Biochemist: The most distinctive residue of this site is a glycine in a helix. With no side chain to cover it, its backbone is open to a partner. The target is a bacterial carrier domain-containing protein, a family whose members typically carry their cargo on a flexible arm attached to a serine.
Target sequence: MDAPELDSYIRRKFAEHAEVPEDELFQSGVTLADVVGRSPRMTNSIDLMESFARTANSLRKDHGIRVRLPALPLDTPLTEVVALFLAECERQQPGAVA
The binder is a nanobody of 122 residues, numbered sequentially along the chain rather than by an antibody scheme.
Starting binder sequence: QVQLQESGGGLVQAGGSLRLSCAVSGSISSFYSMGWYRQAPGKQREFVASINNDGSTVYRDSVKGRFTISRDNAKNTVYLQMNSLKPEDTAVYYCNALEIYGGGGMSLIKYWGQGTQVTVSS

Modelled complex:
């Protein structure tokens, strides 16, 4: 998959697992704390971490990509987290820069 | 114990205005953000607006330009000014607050109010 396809996949899968519409989730300035606030089913940070784990599992199952993210403060912008996912995916692709 | 109390709901004709208030027991300056959500019968609760502790605001697209969220830290109150109301704005409106705590900002508590009914007649 190329970078735009991976970016779209990651955003779609995370929005599915968070149960928040993608267009409400990927607005400028939305943080991890905002994700919890906007999700109808998330009540705490454990539920947030579960959604990231399910996204990582989707990447592994569908594309064989293993993503490990560092522990991140809840005021981290969501787009930075997606960028970390994408950077790890690109590192594992054939022809990736070391 | 943090408690959120909404007020200001009611019946209004389309094109009219209402101002919702959310009074907080405790200091609102300690929350990461406060916001408003709404739920119409048979529908999912949806985001309306939020205001962060730095004063930045976010709005649902369908209310941009019509609704304004603001806060008064001295009164521990968050407001939602709703102008140009439409029948599709009819819902129970809930105030919420997000508190980030713990080492490294890794934990979060979400608080909800009881809700206030807004009914917009055509």
């Amino acid at each position: 998959m190329d970078a735009p396809e991976l970016d779209s996949y990651i955003r779609r899968k995370f929005a599915e697992h968070a149960e928040v519409p993608e267009d409400e989730l990927f607005q400028s300035g939305v943080t991890l704390a905002d994700v919890v606030g906007r999700s109808p089913r998330m009540t705490n940070s454990i539920d947030l971490m579960e959604s990231f784990a399910r996204t990582a599992n989707s990447l592994r199952k569908d594309h064989g990509i293993r993503v490990r993210l560092p522990a991140l403060p809840l005021d981290t912008p969501l787009t930075e987290v997606v960028a970390l996912f994408l950077a790890e995916c690109e590192r594992q692709q054939p022809g990736a820069v070391a | 114990q943090v408690q959120l109390q909404e007020s200001g709901g009611g019946l209004v004709q389309a094109g009219g205005s209402l101002r919702l208030s959310c009074a907080v027991s405790g200091s609102i300056s300690s929350f990461y953000s406060m916001g408003w959500y709404r739920q119409a019968p048979g529908k999912q609760r949806e985001f309306v607006a939020s205001i962060n502790n730095d004063g930045s605001t976010v709005y649902r697209d369908s209310v941009k330009g019509r609704f304004t969220i603001s806060r008064d830290n001295a009164k521990n109150t968050v407001y939602l000014q709703m102008n140009s109301l439409k029948p599709e704005d009819t819902a129970v409106y809930y105030c919420n607050a997000l508190e980030i705590y713990g080492g490294g900002g890794m934990s979060l508590i979400k608080y909800w109010g009881q809700g206030t009914q807004v009914t917009v007649s055509s």
The glycine is G37 of the target. What surrounds it in the starting complex?

Structural biologist: First, a caution: every structure and every binding outcome in this conversation is computed, a model's prediction and not a measured value. In the starting model, three binder residues pack on target G37: Y37 from the framework, and L98 and K110 from CDR3. Y37 and K110 also hydrogen-bond to target backbone in this region. Further along CDR3, I100 and L108 pack on A33 and L74, G105 pairs backbone to backbone with L74, and M106 reaches A71, L72 and S45. At the edges, Y32 in CDR1 meets T31 and A33, F47 packs on the target's R38, and R60 forms a salt bridge with E24. This design serves as the running best to begin with.

Biochemist: Take a double variant in CDR3, G105M + L108S. How does it fare?

Structural biologist: It ranks worse, so the starting design remains the running best. G105 has the backbone pairing with L74, and L108 packs on A33, V36 and L74. In the variant, the model settles on no reliable placement for M105 or S108. L108S swaps a nonpolar side chain for a small polar one, which probably suits those nonpolar neighbors less well, but G105M changes at the same time and the two effects can't be separated.

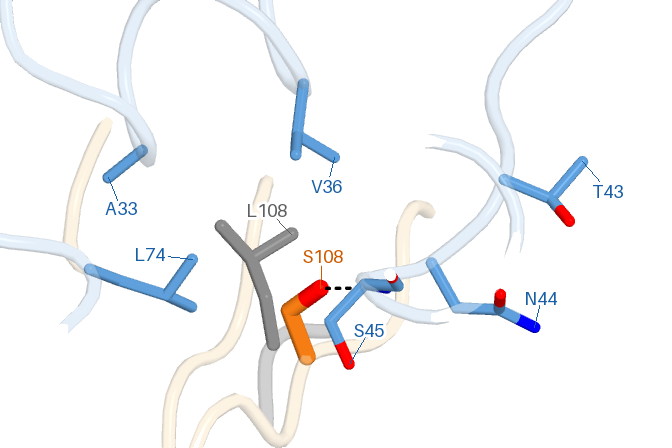
Close-up of L108S, with the old side chain in gray, the new one in orange and target residues A33, V36, T43, N44, S45 and L74 in blue. Dashes in these pictures mark polar contacts in a single prediction; the text follows the consensus of the predictions, so the two can differ.

Biochemist: K110 is near the end of CDR3. What about K110R, which keeps the positive charge?

Structural biologist: K110R comes out behind in the prediction and is not carried forward. K110 hydrogen-bonds to the backbone of V36, S39 and M42 while packing on G37. The model gives no trustworthy position for R110, so we can't say which of those contacts survive. Since the charge is unchanged, the larger side chain of arginine may be what fits poorly.

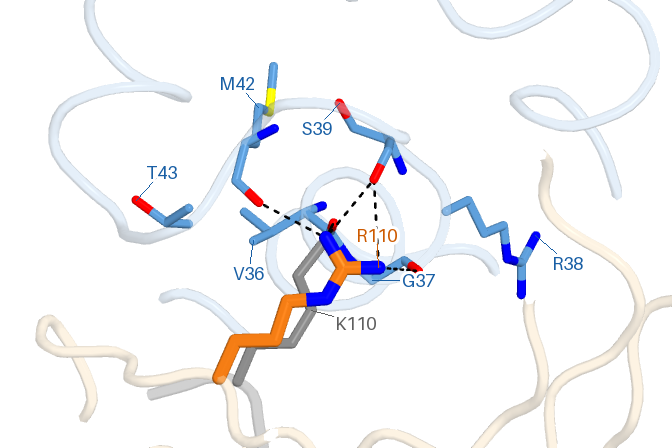
Close-up of K110R beside target residues V36, G37, R38, S39, M42 and T43.

Biochemist: S107 lies between M106 and L108. What does S107R do?

Structural biologist: It is predicted to be tolerated, ranking about level with the running best, which stays as it was. S107 makes only slight contact with S45 and L74, and so does R107. The much larger, charged side chain appears to gain no firm partner, which fits the flat result.

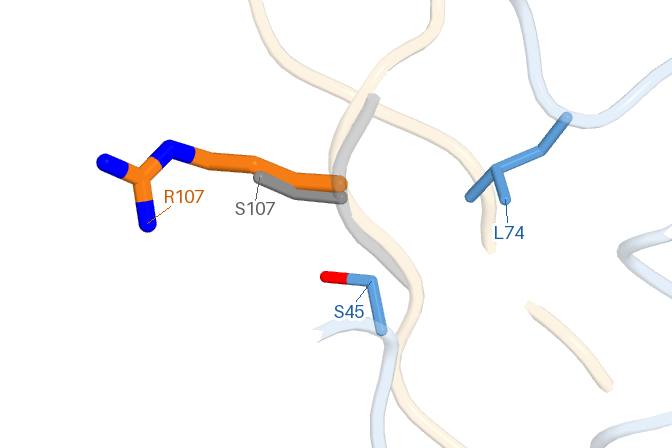
Close-up of S107R beside target residues S45 and L74.

Biochemist: G104 is also in CDR3, just before G105. How about G104W?

Structural biologist: This variant is disfavored by the calculation, and G104 is retained. The glycine only grazes P73, so little direct contact is at stake. W104 has no dependable placement in the model. Tryptophan is the largest side chain and glycine has none, so crowding is a reasonable inference, though the contacts don't demonstrate it.

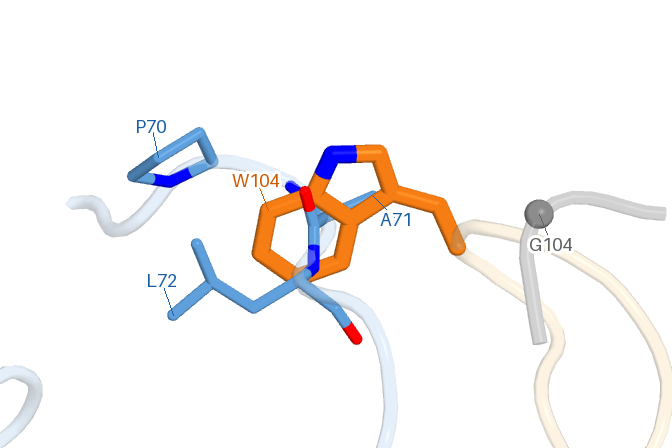
Close-up of G104W, laid onto the earlier design's pose, with target residues P70, A71 and L72.

Biochemist: Return to position 108 and change it alone: L108D.

Structural biologist: L108D is predicted to bind more weakly, so L108 stays in the running best. The leucine packs on A33, V36 and L74, whereas D108 isn't placed with confidence. Here a single substitution isolates the position. A negative charge is probably a poor match for a spot lined by nonpolar side chains.

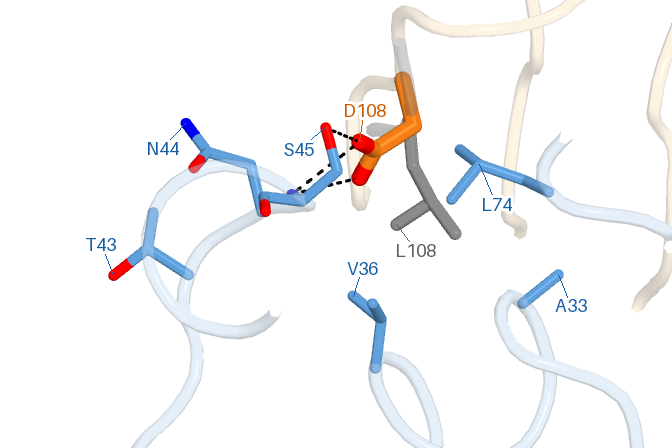
Close-up of L108D beside target residues A33, V36, T43, N44, S45 and L74.

Biochemist: Now a pair, S50Y in CDR2 with L108V in CDR3.

Structural biologist: The pair ranks about even with the running best, and neither substitution is carried forward. S50 grazes the target's R38, while Y50 packs on G37. V108 keeps V36 and L74, gives up A33, and adds N44 and S45, including a backbone-to-backbone hydrogen bond with S45. Elsewhere, Y37 gains contacts with S39 and P40, but M106 loses its backbone hydrogen bond to S45. V108 is still nonpolar, which may help it stay in place, but the separate effects of the two substitutions are unknown.

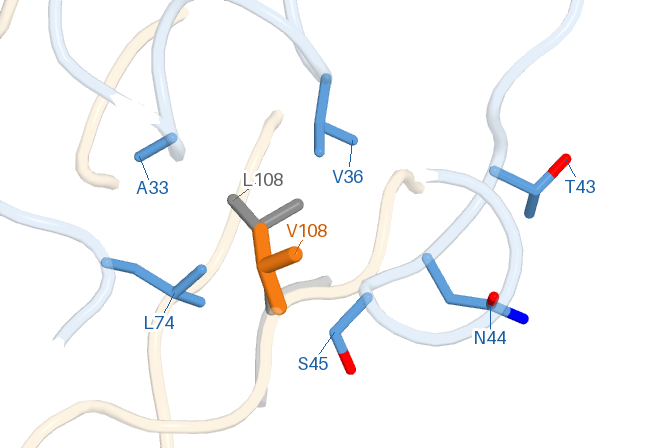
Close-up of L108V beside target residues A33, V36, T43, N44, S45 and L74.

Biochemist: N52 is in CDR2, facing the helix that carries D34. What happens with N52H?

Structural biologist: N52H is favored by the calculation and becomes the new running best. N52 does little more than brush D34, while H52 both hydrogen-bonds to it and packs on it. Histidine is larger than asparagine and still polar, so it can plausibly offer the acid more contact surface along with a hydrogen bond.

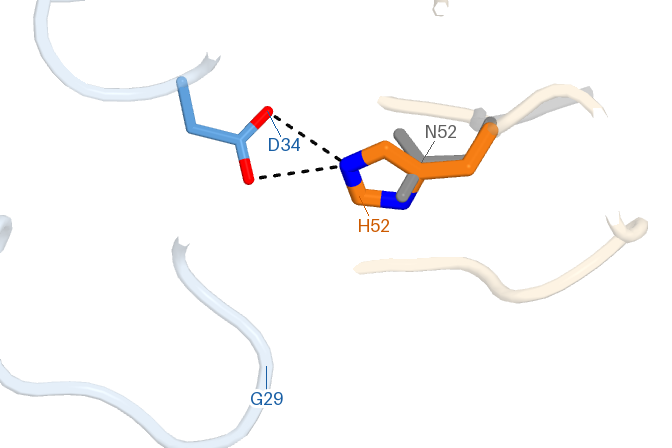
Close-up of N52H beside target residues G29 and D34.

Biochemist: With H52 in place, consider S107R a second time.

Structural biologist: The prediction again shows no clear change, and the running best keeps S107. Both side chains touch S45 and L74 only lightly, just as they did before H52 was present. The position seems indifferent to this swap in either background.

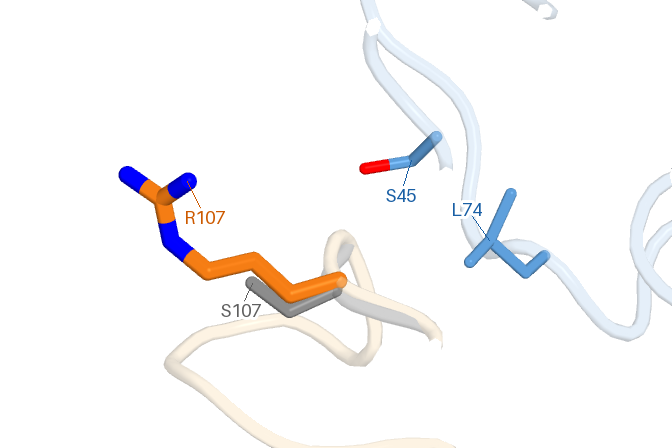
Close-up of S107R in the design carrying H52, beside target residues S45 and L74.

Biochemist: In CDR1, what does Y32N do?

Structural biologist: Y32N ranks on a par with the running best, so Y32 remains. The tyrosine hydrogen-bonds to T31 and packs on A33, and N32 is left with only faint contact to both. Meanwhile, V58 gains packing on Q27, and I100 gains packing on D75. Those gains may offset the loss, but the contacts can't prove it.

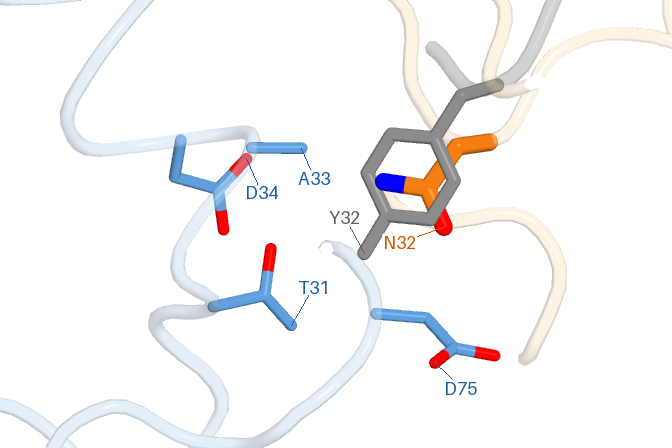
Close-up of Y32N beside target residues T31, A33, D34 and D75.

Biochemist: Position 107 once more, this time with a nonpolar side chain: S107I.

Structural biologist: S107I comes out behind in the prediction, and S107 is kept. The serine's light touch on S45 and L74 gives way to an isoleucine that the model can't place reliably. Serine and arginine are both polar and isoleucine is not, so polarity may be what this position tolerates.

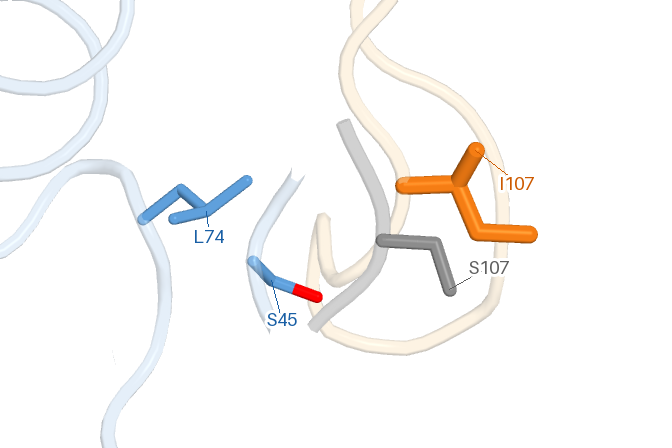
Close-up of S107I beside target residues S45 and L74.

Biochemist: H52F puts a different aromatic ring at position 52. How does that variant compare?

Structural biologist: H52F ranks far worse, and H52 stays. The histidine hydrogen-bonds to D34 and packs on it, while F52 has no well-defined position. Phenylalanine is aromatic but its side chain can't hydrogen-bond, so the polar character of histidine probably matters next to this acid.

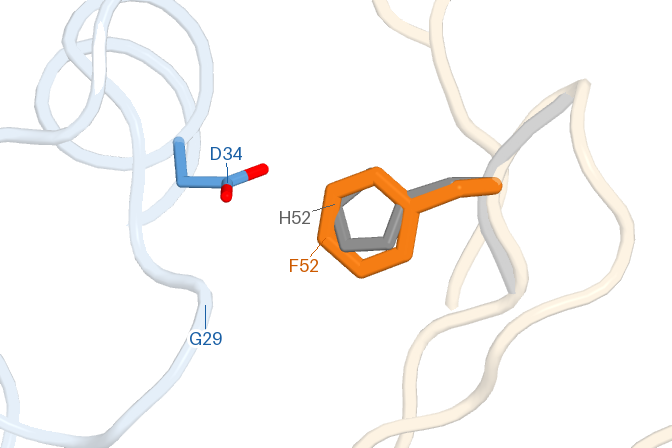
Close-up of H52F, laid onto the earlier design's pose, with target residues G29 and D34.

Biochemist: What about G105W, now without any change at position 108?

Structural biologist: G105W is predicted to be damaging, and the running best is unchanged. G105 pairs backbone to backbone with L74, and that pairing can't be relied on once W105 is modelled without a settled pose. A very large side chain probably doesn't fit where glycine has none.

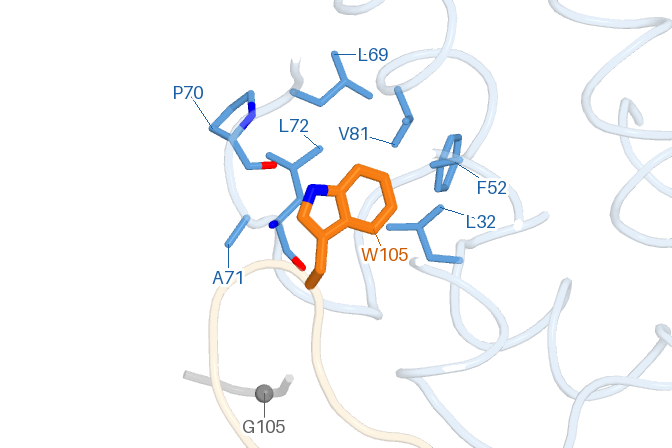
Close-up of G105W, laid onto the earlier design's pose, with target residues L32, F52, L69, P70, A71, L72 and V81.

Biochemist: K110D reverses the charge at position 110. How does it compare?

Structural biologist: It is predicted to bind much more weakly, so K110 remains. In the running best, K110 hydrogen-bonds to the backbone of V36, S39 and M42 and packs on V36 and G37. D110 has no reliable placement. Aspartate is shorter and oppositely charged, so it is unlikely to replace what lysine does here.

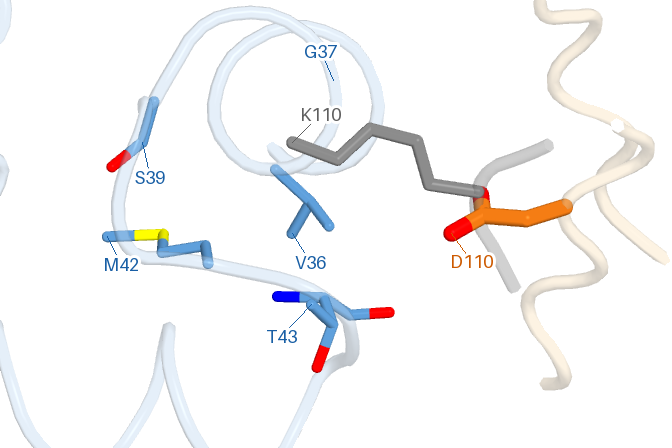
Close-up of K110D beside target residues V36, G37, S39, M42 and T43.

Biochemist: S33 is in CDR1, beside Y32. What does S33N do?

Structural biologist: S33N comes out far ahead in the prediction and is the new running best, together with H52. Its own contacts explain little: S33 skims D34, and N33 lightly touches D34 and A33. The larger changes are elsewhere. V58 now packs on Q27 and G29, and N96 hydrogen-bonds to the backbone of G37, while Y32 loses T31 and A33 and I100 loses A33. The gain may come from this rearrangement, but how N33 would cause it isn't clear.

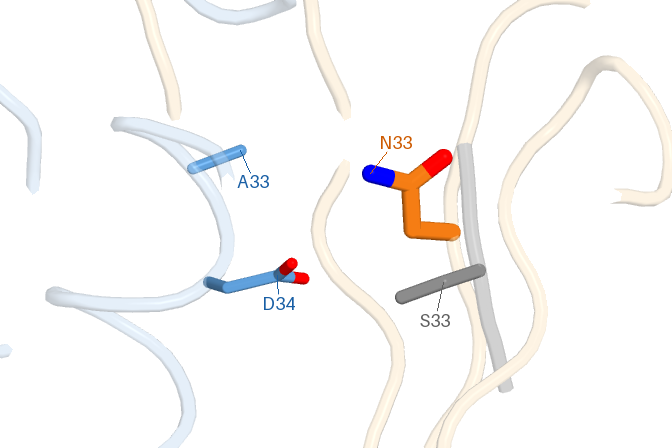
Close-up of S33N beside target residues A33 and D34.

Biochemist: Next, a pair in CDR3: E99D + G104D.

Structural biologist: The pair is predicted to be advantageous, and both substitutions join N33 and H52 in the running best. Neither E99 nor D99 holds a steady contact with the target, and D104 doesn't keep even the faint touch of G104 on P73. Elsewhere, M106 gains a backbone hydrogen bond to S45, and V58 loses its packing on Q27. These contacts don't account for the improvement, and the pair can't be divided into separate effects.

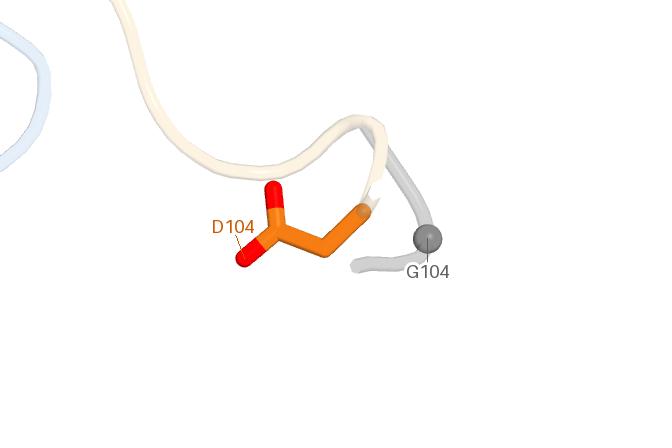
Close-up of G104D, with no target residue close enough to be drawn.

Biochemist: V58 is in CDR2. What follows from V58S?

Structural biologist: V58S is strongly disfavored by the calculation, and V58 is kept. The valine packs on G29, while S58 only brushes Q27 and the target's R38. L98 also loses its packing on A33. Serine is smaller and more polar, so it probably provides less of the nonpolar packing that valine does.

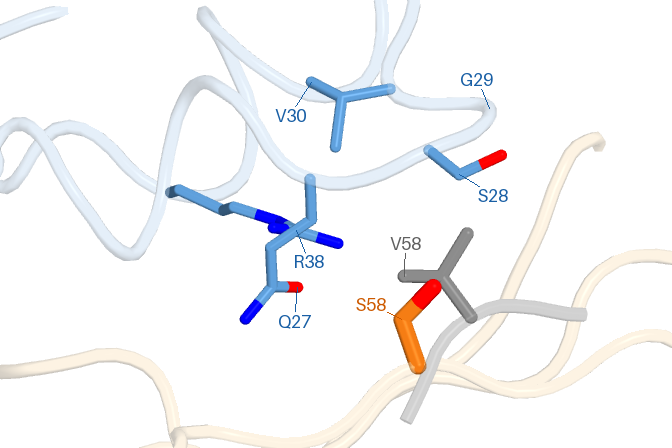
Close-up of V58S beside target residues Q27, S28, G29, V30 and R38.

Biochemist: N33K would place a positive charge near D34. What does the prediction say?

Structural biologist: N33K falls far behind in the prediction, so N33 stays. K33 does form a salt bridge with D34, and Y32 regains its packing on A33. However, H52 loses both its hydrogen bond to D34 and its packing there, and V58 no longer packs on G29. The new charge pair probably comes at the expense of H52, which relies on the same acid.

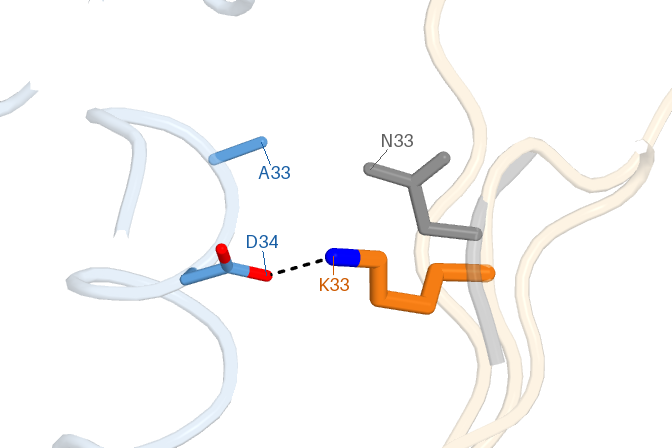
Close-up of N33K beside target residues A33 and D34.

Biochemist: So which design is the overall best?

Structural biologist: It is the one carrying S33N, N52H, E99D and G104D, and it is predicted to bind far more tightly than the starting design.
Final binder sequence: QVQLQESGGGLVQAGGSLRLSCAVSGSISSFYNMGWYRQAPGKQREFVASIHNDGSTVYRDSVKGRFTISRDNAKNTVYLQMNSLKPEDTAVYYCNALDIYGGDGMSLIKYWGQGTQVTVSS

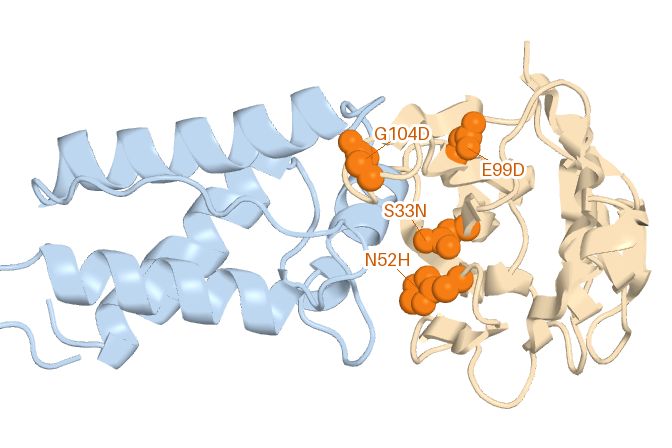
The whole final complex, with the target in pale blue, the binder in pale orange and the side chains that differ from the start as orange spheres.

Biochemist: What, then, does this target want from a binder?

Structural biologist: The predictions favor a CDR3 that follows the target closely, with each position asking for something different. At 110 they favor lysine, which reaches the exposed backbone around G37; arginine ranks worse and aspartate far worse. At 108 they favor a nonpolar side chain against A33, V36 and L74. Aspartate alone is damaging, serine fails only as part of a pair, and valine is tolerated alongside S50Y. At 105 they favor glycine, whose backbone pairs with L74: tryptophan alone ranks worse, as does methionine in a pair.

Biochemist: And outside that stretch?

Structural biologist: At 52, next to D34, they favor histidine, which is polar and large enough to pack, over asparagine and especially phenylalanine. At 58 they favor valine over serine, for packing near G29. At 33 asparagine is strongly favored, though its contacts don't say why, and lysine there seems to compete with H52 for D34. Positions 32 and 107 are more forgiving, although isoleucine at 107 ranks worse. Tryptophan at 104 is best avoided, while aspartate there is supported only together with E99D.

Biochemist: Which parts of the interface remain untested?

Structural biologist: Y37, F47, R60, N96, L98 and M106 all make contacts in the final model, including the salt bridge from R60 to E24, but none of them was varied. Keeping them is sensible, but their importance is inferred from contacts alone. Overall, the predictions favor glycine at 105, lysine at 110, nonpolar packing at 58 and 108, and a polar partner for D34. They also warn that a new contact, even a salt bridge, can cost more than it brings if it displaces one already in place.